Designing a minibinder against a DUF4911 domain-containing protein

The target was a DUF4911 domain-containing protein from Bacteroidota. Its site combined a helical face, an adjoining strand and nearby loops.

Target sequence: MKPPIYKTKEMESKLIIKRYKIPEDLLMDILRILFGNNIKHKIIGIQQVQNSVLLNVNFDLNSIKNREAKENMEGILADYSEYMKGLLGDTVLMLDEDDDETEY

Starting binder, 90 residues: GIINIDITVTYINKNGDIVTLTFTIEIDTNKNILKKYIVTDSNGNEVIVFVLGKKLDDGERIIILIQINDEDDDDPIYIFIFIPLFKKKQ

A model of the two together, with the target as the first chain:
Amino acid sequence: MKPPIYKTKEMESKLIIKRYKIPEDLLMDILRILFGNNIKHKIIGIQQVQNSVLLNVNFDLNSIKNREAKENMEGILADYSEYMKGLLGDTVLMLDEDDDETEY
Amino acid sequence: GIINIDITVTYINKNGDIVTLTFTIEIDTNKNILKKYIVTDSNGNEVIVFVLGKKLDDGERIIILIQINDEDDDDPIYIFIFIPLFKKKQ
Repeated sequence: MKPPIYKTKEMESKLIIKRYKIPEDLLMDILRILFGNNIKHKIIGIQQVQNSVLLNVNFDLNSIKNREAKENMEGILADYSEYMKGLLGDTVLMLDEDDDETEY
Repeated sequence: GIINIDITVTYINKNGDIVTLTFTIEIDTNKNILKKYIVTDSNGNEVIVFVLGKKLDDGERIIILIQINDEDDDDPIYIFIFIPLFKKKQ
């Protein structure tokens, strides 16, 4: 009967590289999060037509700071995507936000 | 307005060599900037440079980020430049 050896396979699997497509409008906000949390990243390309940047981010998911930063930036990206989808998709809910235009 | 900025960067590359990059970026202060350059360093190596720029929320400054990629290196060099847009002094 041998003792269990809990070498940290789960810790090794917590080091991830994730690729993002970052709209230009959000780029400085995302980079502020990454630089502010000392999270390694690299711009690997740009997409001129879509005004977007391809970004690799190295997360250490054993780090609370890294997990919170990842959640934060992904939330920003998701919120932007939903906003732009409504605006560009000709959604009446987004285009008819007449409440800003009408009441004065 | 159009602004040209001359950049000179000296650094130690992944091979331990001291190299210098020199290049010029063109900034249109009315537009965000998203450009890729291929620049030859002082040793004759081609280096990829990404230049990203945005007017800050205060409307008075532009922030420029320059990422310099040394060949296959996962540790790029970043340079931040802040450019004031207004001359205030009367």

All structures and binding effects here were computed, and none was measured. Each step mutated the baseline, meaning the best binder so far.

Step 1. Binder asparagine 32 was changed to serine, lysine 36 to isoleucine and phenylalanine 50 to leucine. Asn32 had hydrogen-bonded to target Glu24, Lys36 had grazed Ile46, and Phe50 had covered Ile43 through Ile46. When these mutations entered the baseline, predicted binding declined sharply. No reliable complex emerged, perhaps partly because leucine covers less strand than a ring.

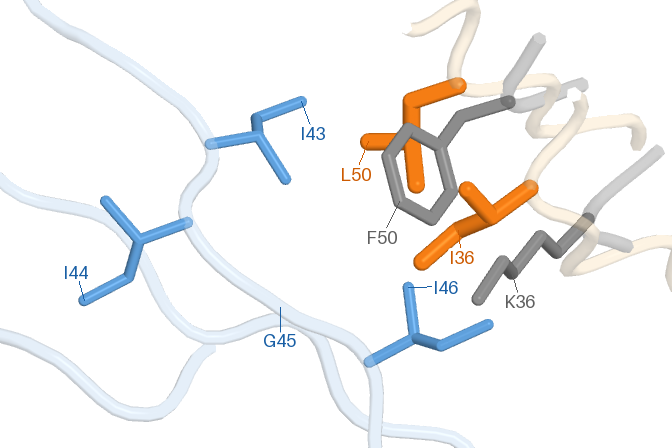
Phenylalanine 50 to leucine and lysine 36 to isoleucine near target Ile43 through Ile46, with old side chains gray, new ones orange and target residues blue. Dashes in these pictures mark polar contacts in a single prediction; only those that persist from model to model count as bonds in the text.

Step 2. Isoleucine 33 became methionine, leucine 65 arginine and aspartate 73 glutamine. All had made faint target contacts: Ile33 with Glu24, Leu65 with Met28, Leu31 and Ile43, and Asp73 with Lys42. In this model, the mutations appeared to leave the binder far worse at binding, with its placement uncertain. Burying arginine's charge among nonpolar residues was a plausible cause.

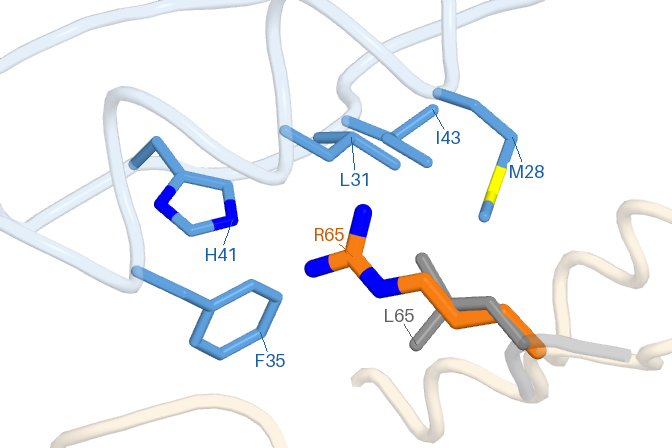
Leucine 65 to arginine near target Met28, Leu31, Phe35 and Ile43.

Step 3. Asparagine 69 became serine, aspartate 74 glutamine and tyrosine 78 glutamine. Asn69 had brushed target Lys42 and Ile43, and Asp74 had brushed Lys40. Tyr78 had rested against Phe35 and His41, hydrogen-bonding to the latter's backbone. With these in place, predicted binding rose, and this design became the baseline. Gln78 kept both neighbors and hydrogen-bonded to His41, while Ser69 and Gln74 touched little or nothing. Binder Asp70 and Glu71 gained backbone hydrogen bonds with target Lys42, though Asn32 lost its bond to Glu24. A better-seated loop may explain the gain.

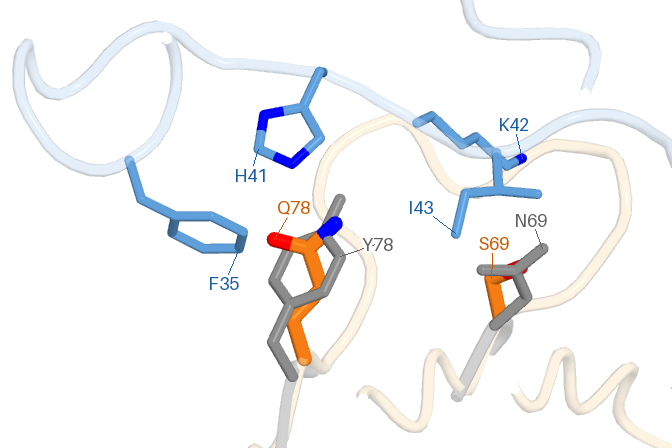
Tyrosine 78 to glutamine and asparagine 69 to serine near target Phe35, His41, Lys42 and Ile43.

Step 4. Leucine 52 became asparagine and glutamine 78 valine. Leu52 had nestled against target Leu27 and Ile43, and Gln78 against Phe35 and His41. When the pair was introduced, predicted binding declined steeply, leaving no dependable arrangement. Asparagine probably suited the hydrophobic patch poorly, and valine's side chain cannot hydrogen-bond.

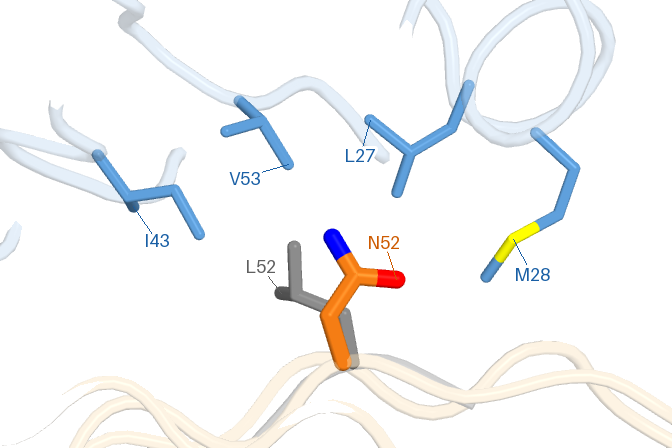
Leucine 52 to asparagine near target Leu27, Met28, Ile43 and Val53.

Step 5. Leucine 34 became asparagine, lysine 54 glutamate and phenylalanine 80 valine. Leu34 had touched target Asn51 and made a backbone hydrogen bond with Gln48, Lys54 had touched Met28, and Phe80 had touched Phe35. The modelled binder appeared much worse at binding and found no settled position. Reduced nonpolar surface, or a new negative charge near target Asp25, could have contributed.

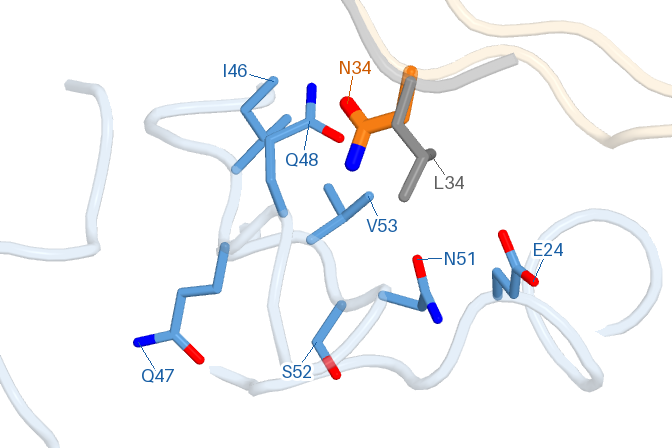
Leucine 34 to asparagine near target Ile46, Gln48, Asn51 and Val53.

Step 6. Proline 76 became serine, glutamine 78 methionine and phenylalanine 80 leucine. Pro76 had leaned on target Lys42, Gln78 on Phe35 and His41, and Phe80 on Phe35. With these in place, predicted binding fell. Ser76 only skimmed Lys42, Met78 kept its packing without the hydrogen bond, and Leu80 lost steady contact. These losses apparently outweighed small gains elsewhere.

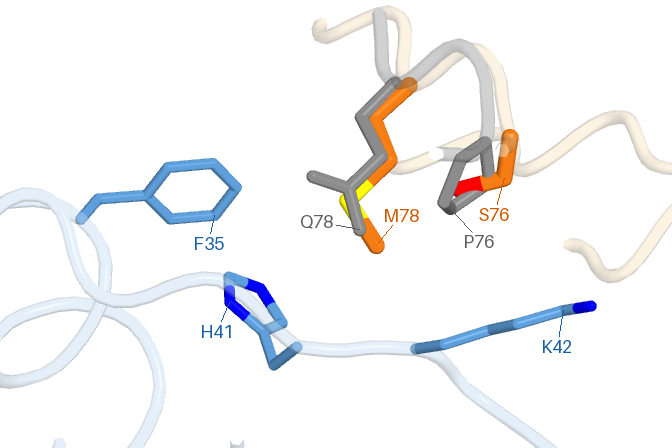
Glutamine 78 to methionine and proline 76 to serine near target Phe35, His41 and Lys42.

Step 7. Phenylalanine 50, lying along target Ile43 through Ile46, became tyrosine, and leucine 52, against Leu27 and Ile43, became isoleucine. When both were introduced, predicted binding declined. Each kept its neighbors, and Tyr50 added hydrogen bonds to the backbone of Ile44 and Gly45. However, binder Lys36 lost hold of target Glu103 and Tyr104, which may have cost more than the new bonds supplied.

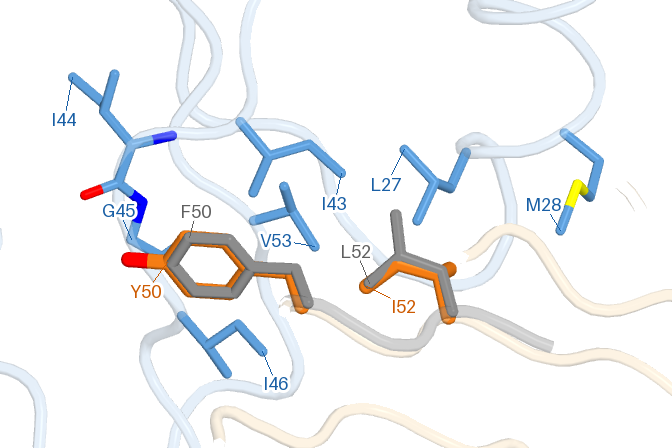
Phenylalanine 50 to tyrosine and leucine 52 to isoleucine near target Leu27 and Ile43 through Ile46.

Step 8. Asparagine 32 became lysine and glutamine 67 phenylalanine. Asn32 had only grazed target Glu24, whereas Gln67 had packed against Lys42 and Ile43 and hydrogen-bonded to the Ile43 backbone. In this model, the pair appeared to make binding far worse, with no trustworthy complex. Phenylalanine lacks the amide that probably anchored this position to the strand.

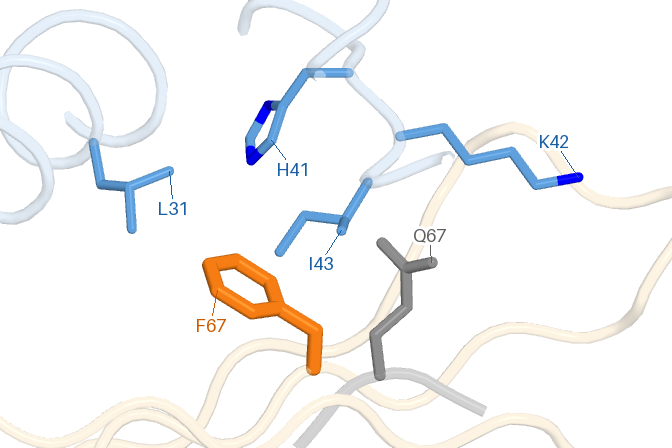
Glutamine 67 to phenylalanine near target Leu31, His41, Lys42 and Ile43.

Step 9. Phenylalanine 50, on target Ile43 through Ile46, became tryptophan, and aspartate 75, salt-bridged to Lys40, became glycine. With these in place, predicted binding fell heavily. Trp50 kept its strand contacts and also reached Tyr104, but the salt bridge vanished, as did backbone hydrogen bonds from binder Asp70, Glu71 and Asp73 to target Lys42. Glycine may have loosened the loop, though the larger ring could share responsibility.

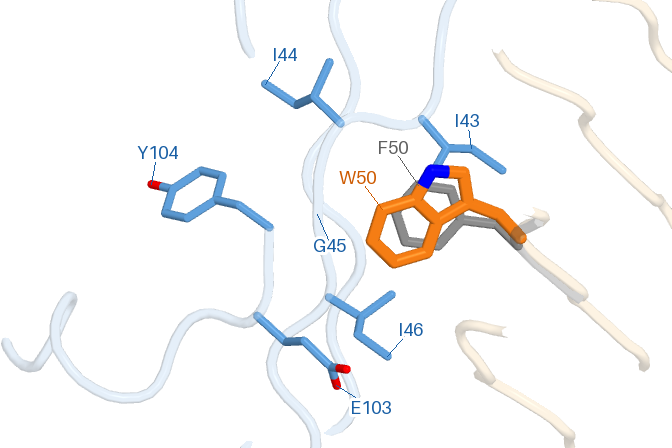
Phenylalanine 50 to tryptophan near target Ile43 through Ile46, Glu103 and Tyr104.

Step 10. Lysine 36 became arginine and leucine 65 phenylalanine. Lys36 had lain against target Glu103 and Tyr104, hydrogen-bonding to the Tyr104 backbone, and Leu65 had met Leu31 and Phe35. When the pair was introduced, predicted binding improved, and both mutations joined the baseline. Each kept its contacts, with Arg36 adding Ile46 and Phe65 adding Ile43, although binder Gln78 lost a hydrogen bond to target His41. Larger side chains of similar chemistry seemed to fill the interface better.

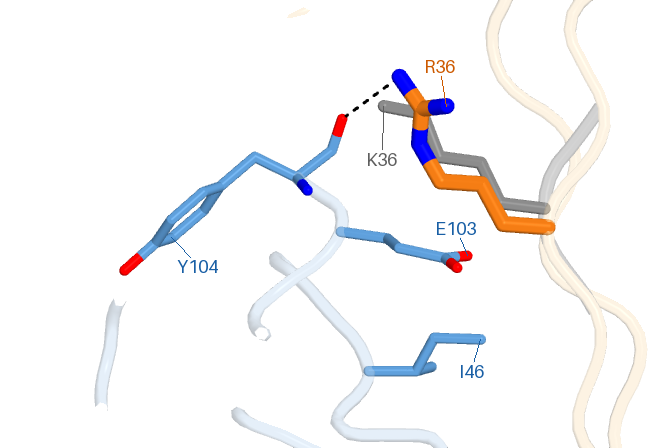
Lysine 36 to arginine near target Ile46, Glu103 and Tyr104.

Step 11. Arginine 36, phenylalanine 50 and glutamate 71 all became leucine. Arg36 had spanned target Ile46, Glu103 and Tyr104, Phe50 had covered Ile43 through Ile46, and Glu71 had made a backbone hydrogen bond with Lys42. The modelled binder appeared far worse at binding and could not be placed with confidence. Losing arginine's reach and the ring's breadth probably both mattered.

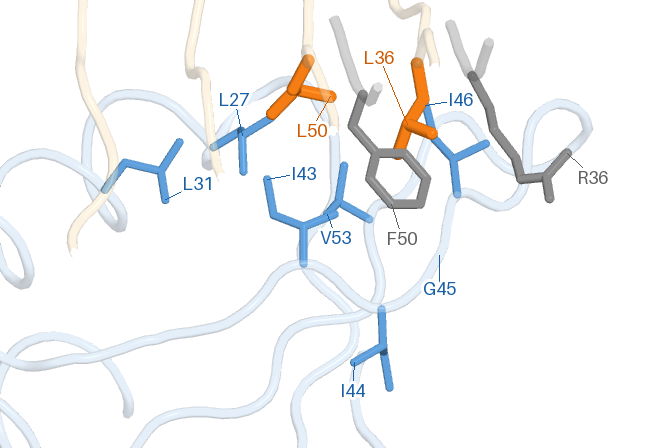
Phenylalanine 50 to leucine and arginine 36 to leucine near target Ile43 through Ile46.

Step 12. Leucine 52 became phenylalanine, proline 76 glutamate and phenylalanine 80 isoleucine. Leu52 had touched target Leu27 and Ile43, Pro76 had touched Lys42, and Phe80 had touched Phe35. With these in place, predicted binding fell. Glu76 and Ile80 kept their partners, but Phe52 left Ile43 for Glu24, Leu27 and Met28, suggesting a poor fit. Binder Lys54 lost target Met28, and Asp70 and Glu71 lost their bonds to Lys42.

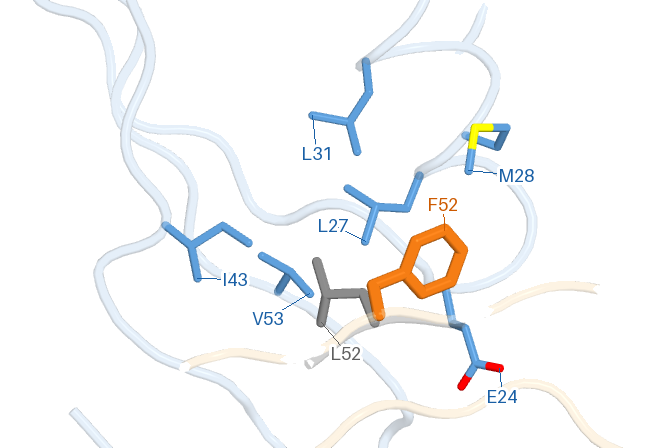
Leucine 52 to phenylalanine near target Glu24, Leu27, Met28 and Ile43.

Step 13. Lysine 54 became arginine, isoleucine 63 valine and glutamate 71 glutamine. The first two had flanked target Met28, and Glu71 had made a backbone hydrogen bond with Lys42. When these were introduced, predicted binding held roughly steady, and the baseline stood. Both Met28 contacts survived. Arg54 gained a hydrogen bond to the target Asp25 backbone while Gln71 lost the one to Lys42, so the effects may have cancelled.

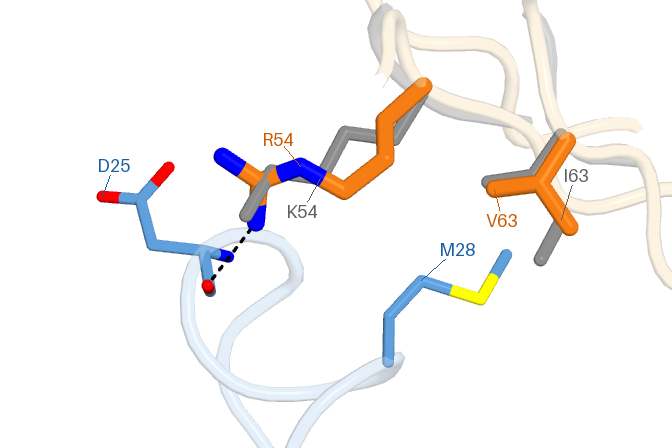
Lysine 54 to arginine and isoleucine 63 to valine near target Asp25 and Met28.

Step 14. Isoleucine 48, which had brushed target Tyr104, and leucine 52, against Leu27 and Ile43, both became asparagine. In this model, the pair appeared to leave binding much worse, without a credible complex. As in step 4, a polar group facing hydrophobic residues was a likely cause.

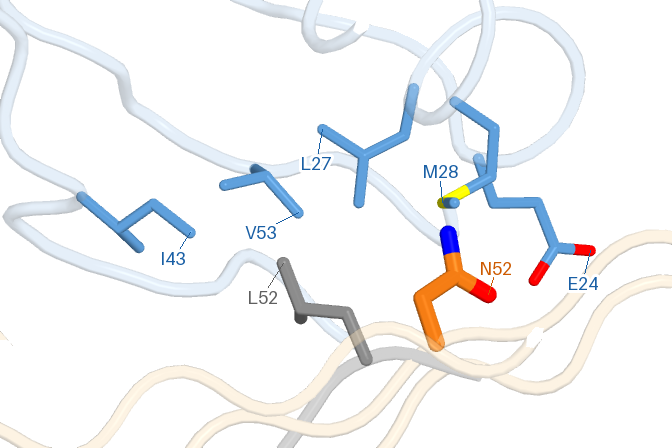
Leucine 52 to asparagine near target Leu27, Met28, Ile43 and Val53.

Step 15. Phenylalanine 50 became tyrosine, leucine 52 glutamine and glutamine 74 asparagine. Phe50 had covered target Ile43 through Ile46, Leu52 had met Leu27 and Ile43, and Gln74 had skimmed Lys40. With these in place, predicted binding fell sharply and the binder's position became uncertain. Tyrosine had still allowed a complex in step 7, so suspicion rested mainly on the polar Gln52.

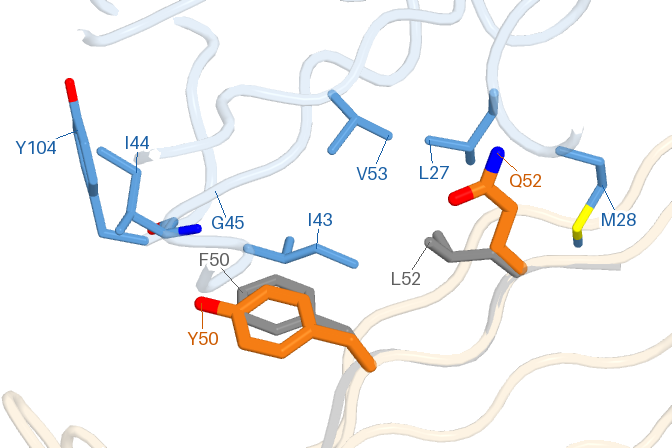
Leucine 52 to glutamine and phenylalanine 50 to tyrosine near target Leu27, Ile43, Ile44 and Gly45.

Step 16. Glutamine 67 became asparagine and glutamate 71 glutamine. Gln67 had packed against target Lys42 and Ile43 and bonded to the Ile43 backbone, while Glu71 had made a backbone bond with Lys42. When both were introduced, predicted binding declined. Asn67 kept its Ile43 interactions but lost Lys42, which Gln71 only grazed. Since Gln71 had been tolerated in step 13, the shorter amide at 67 seemed the likelier cause.

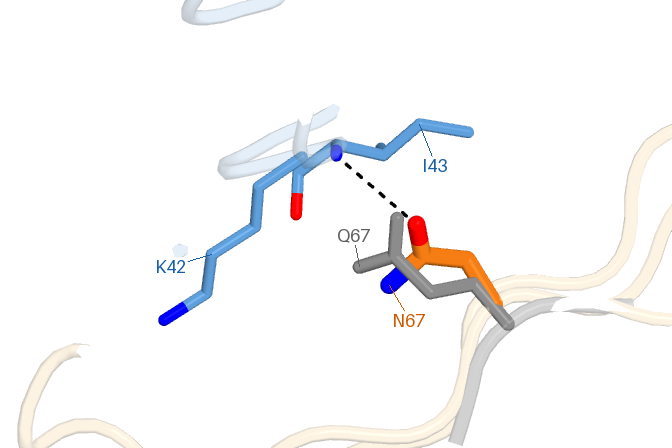
Glutamine 67 to asparagine near target Lys42 and Ile43.

Step 17. Phenylalanine 50, across target Ile43 through Ile46, became valine, and aspartate 70, backbone-bonded to Lys42, became glutamine. The modelled binder appeared worse at binding. Gln70 kept its bond, but Val50 reached only Ile43, and binder Arg36 stopped packing against target Tyr104. Valine was probably too small to cover the strand.

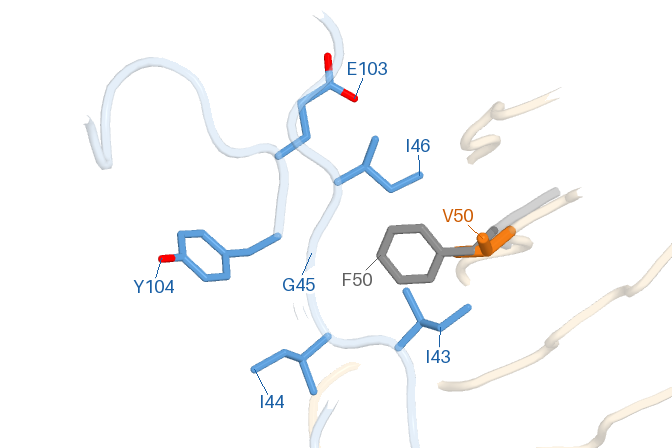
Phenylalanine 50 to valine near target Ile43 through Ile46, Glu103 and Tyr104.

Step 18. Arginine 36 reverted to lysine, and glutamine 67 became methionine. Arg36 had contacted target Ile46, Glu103 and Tyr104, and Gln67 had contacted Lys42 and Ile43. With these in place, predicted binding fell steeply, and no convincing complex formed. Lysine had served in earlier baselines, which pointed toward methionine's inability to replace the amide's hydrogen bond.

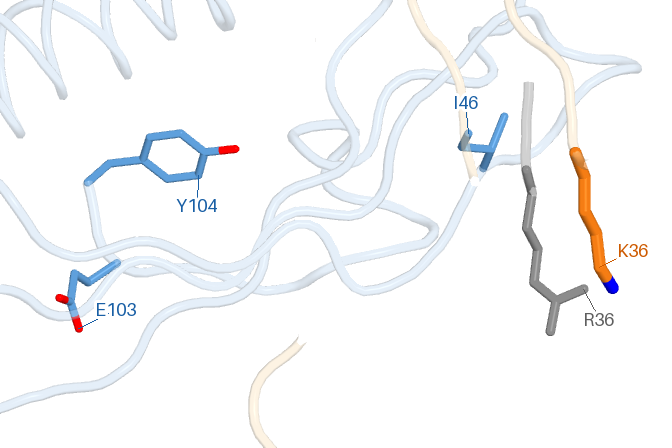
Arginine 36 to lysine near target Ile46, Glu103 and Tyr104.

Step 19. Arginine 36 became lysine, glutamine 67 arginine and aspartate 73 asparagine. Arg36 had spanned target Ile46, Glu103 and Tyr104, Gln67 had held Lys42 and Ile43, and Asp73 had made a backbone bond with Lys42. When these were introduced, predicted binding declined greatly, with no reliable placement. A bulky cation at 67 and a lost negative charge at 73 may both have been unfavorable beside target Lys42.

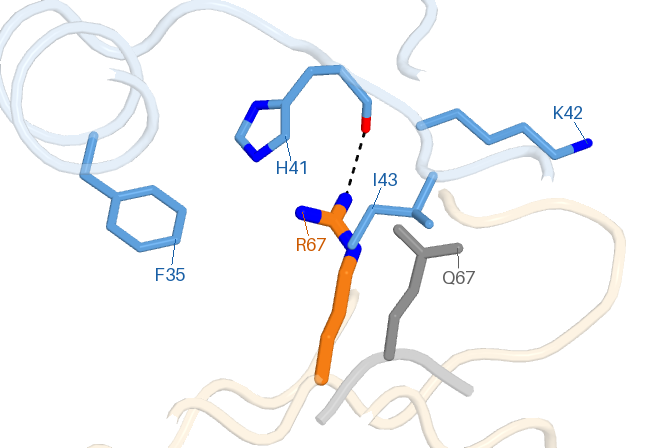
Glutamine 67 to arginine near target Phe35, His41, Lys42 and Ile43.

The best design came from step 10 and was predicted to bind far better than the start, with a confidently modelled interface. It carried Ser69, Gln74 and Gln78 from step 3, plus Arg36 and Phe65.

Final binder: GIINIDITVTYINKNGDIVTLTFTIEIDTNKNILKRYIVTDSNGNEVIVFVLGKKLDDGERIIIFIQISDEDDQDPIQIFIFIPLFKKKQ

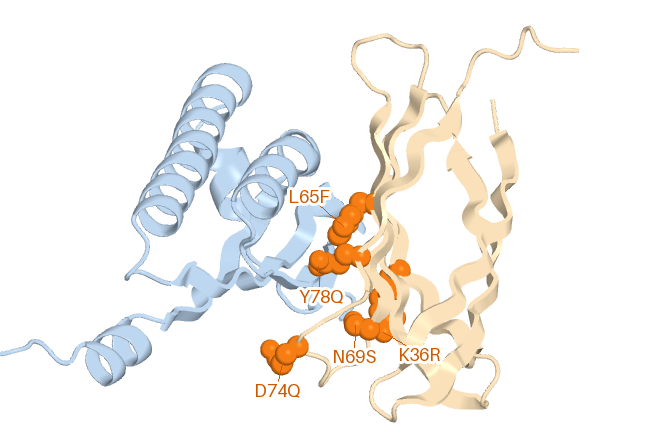
The whole final complex, with the target pale blue, the binder pale orange and side chains that differ from the start as orange spheres.

Because mutations always came in groups, preferences at single positions remained inferences. The predictions favored a hydrophobic center on the binder: Phe50 across target Ile43 through Ile46, Leu52 against Leu27 and Ile43, and Phe65 against Leu31, Phe35 and Ile43. Binder Leu34 and Phe80 extended this surface, while positions 54 and 63 tolerated conservative changes beside target Met28.

Around that center, the predictions favored polar side chains with enough reach: binder Arg36 toward target Glu103 and Tyr104, Gln67 at the Ile43 backbone, and Gln78 beside His41. They also favored an acidic binder loop, retaining Pro76, that held target Lys42 through backbone hydrogen bonds and Lys40 through Asp75. They disfavored polar residues at binder position 52, a charge at 65, and every replacement tried for Phe50, Leu52 or Gln67.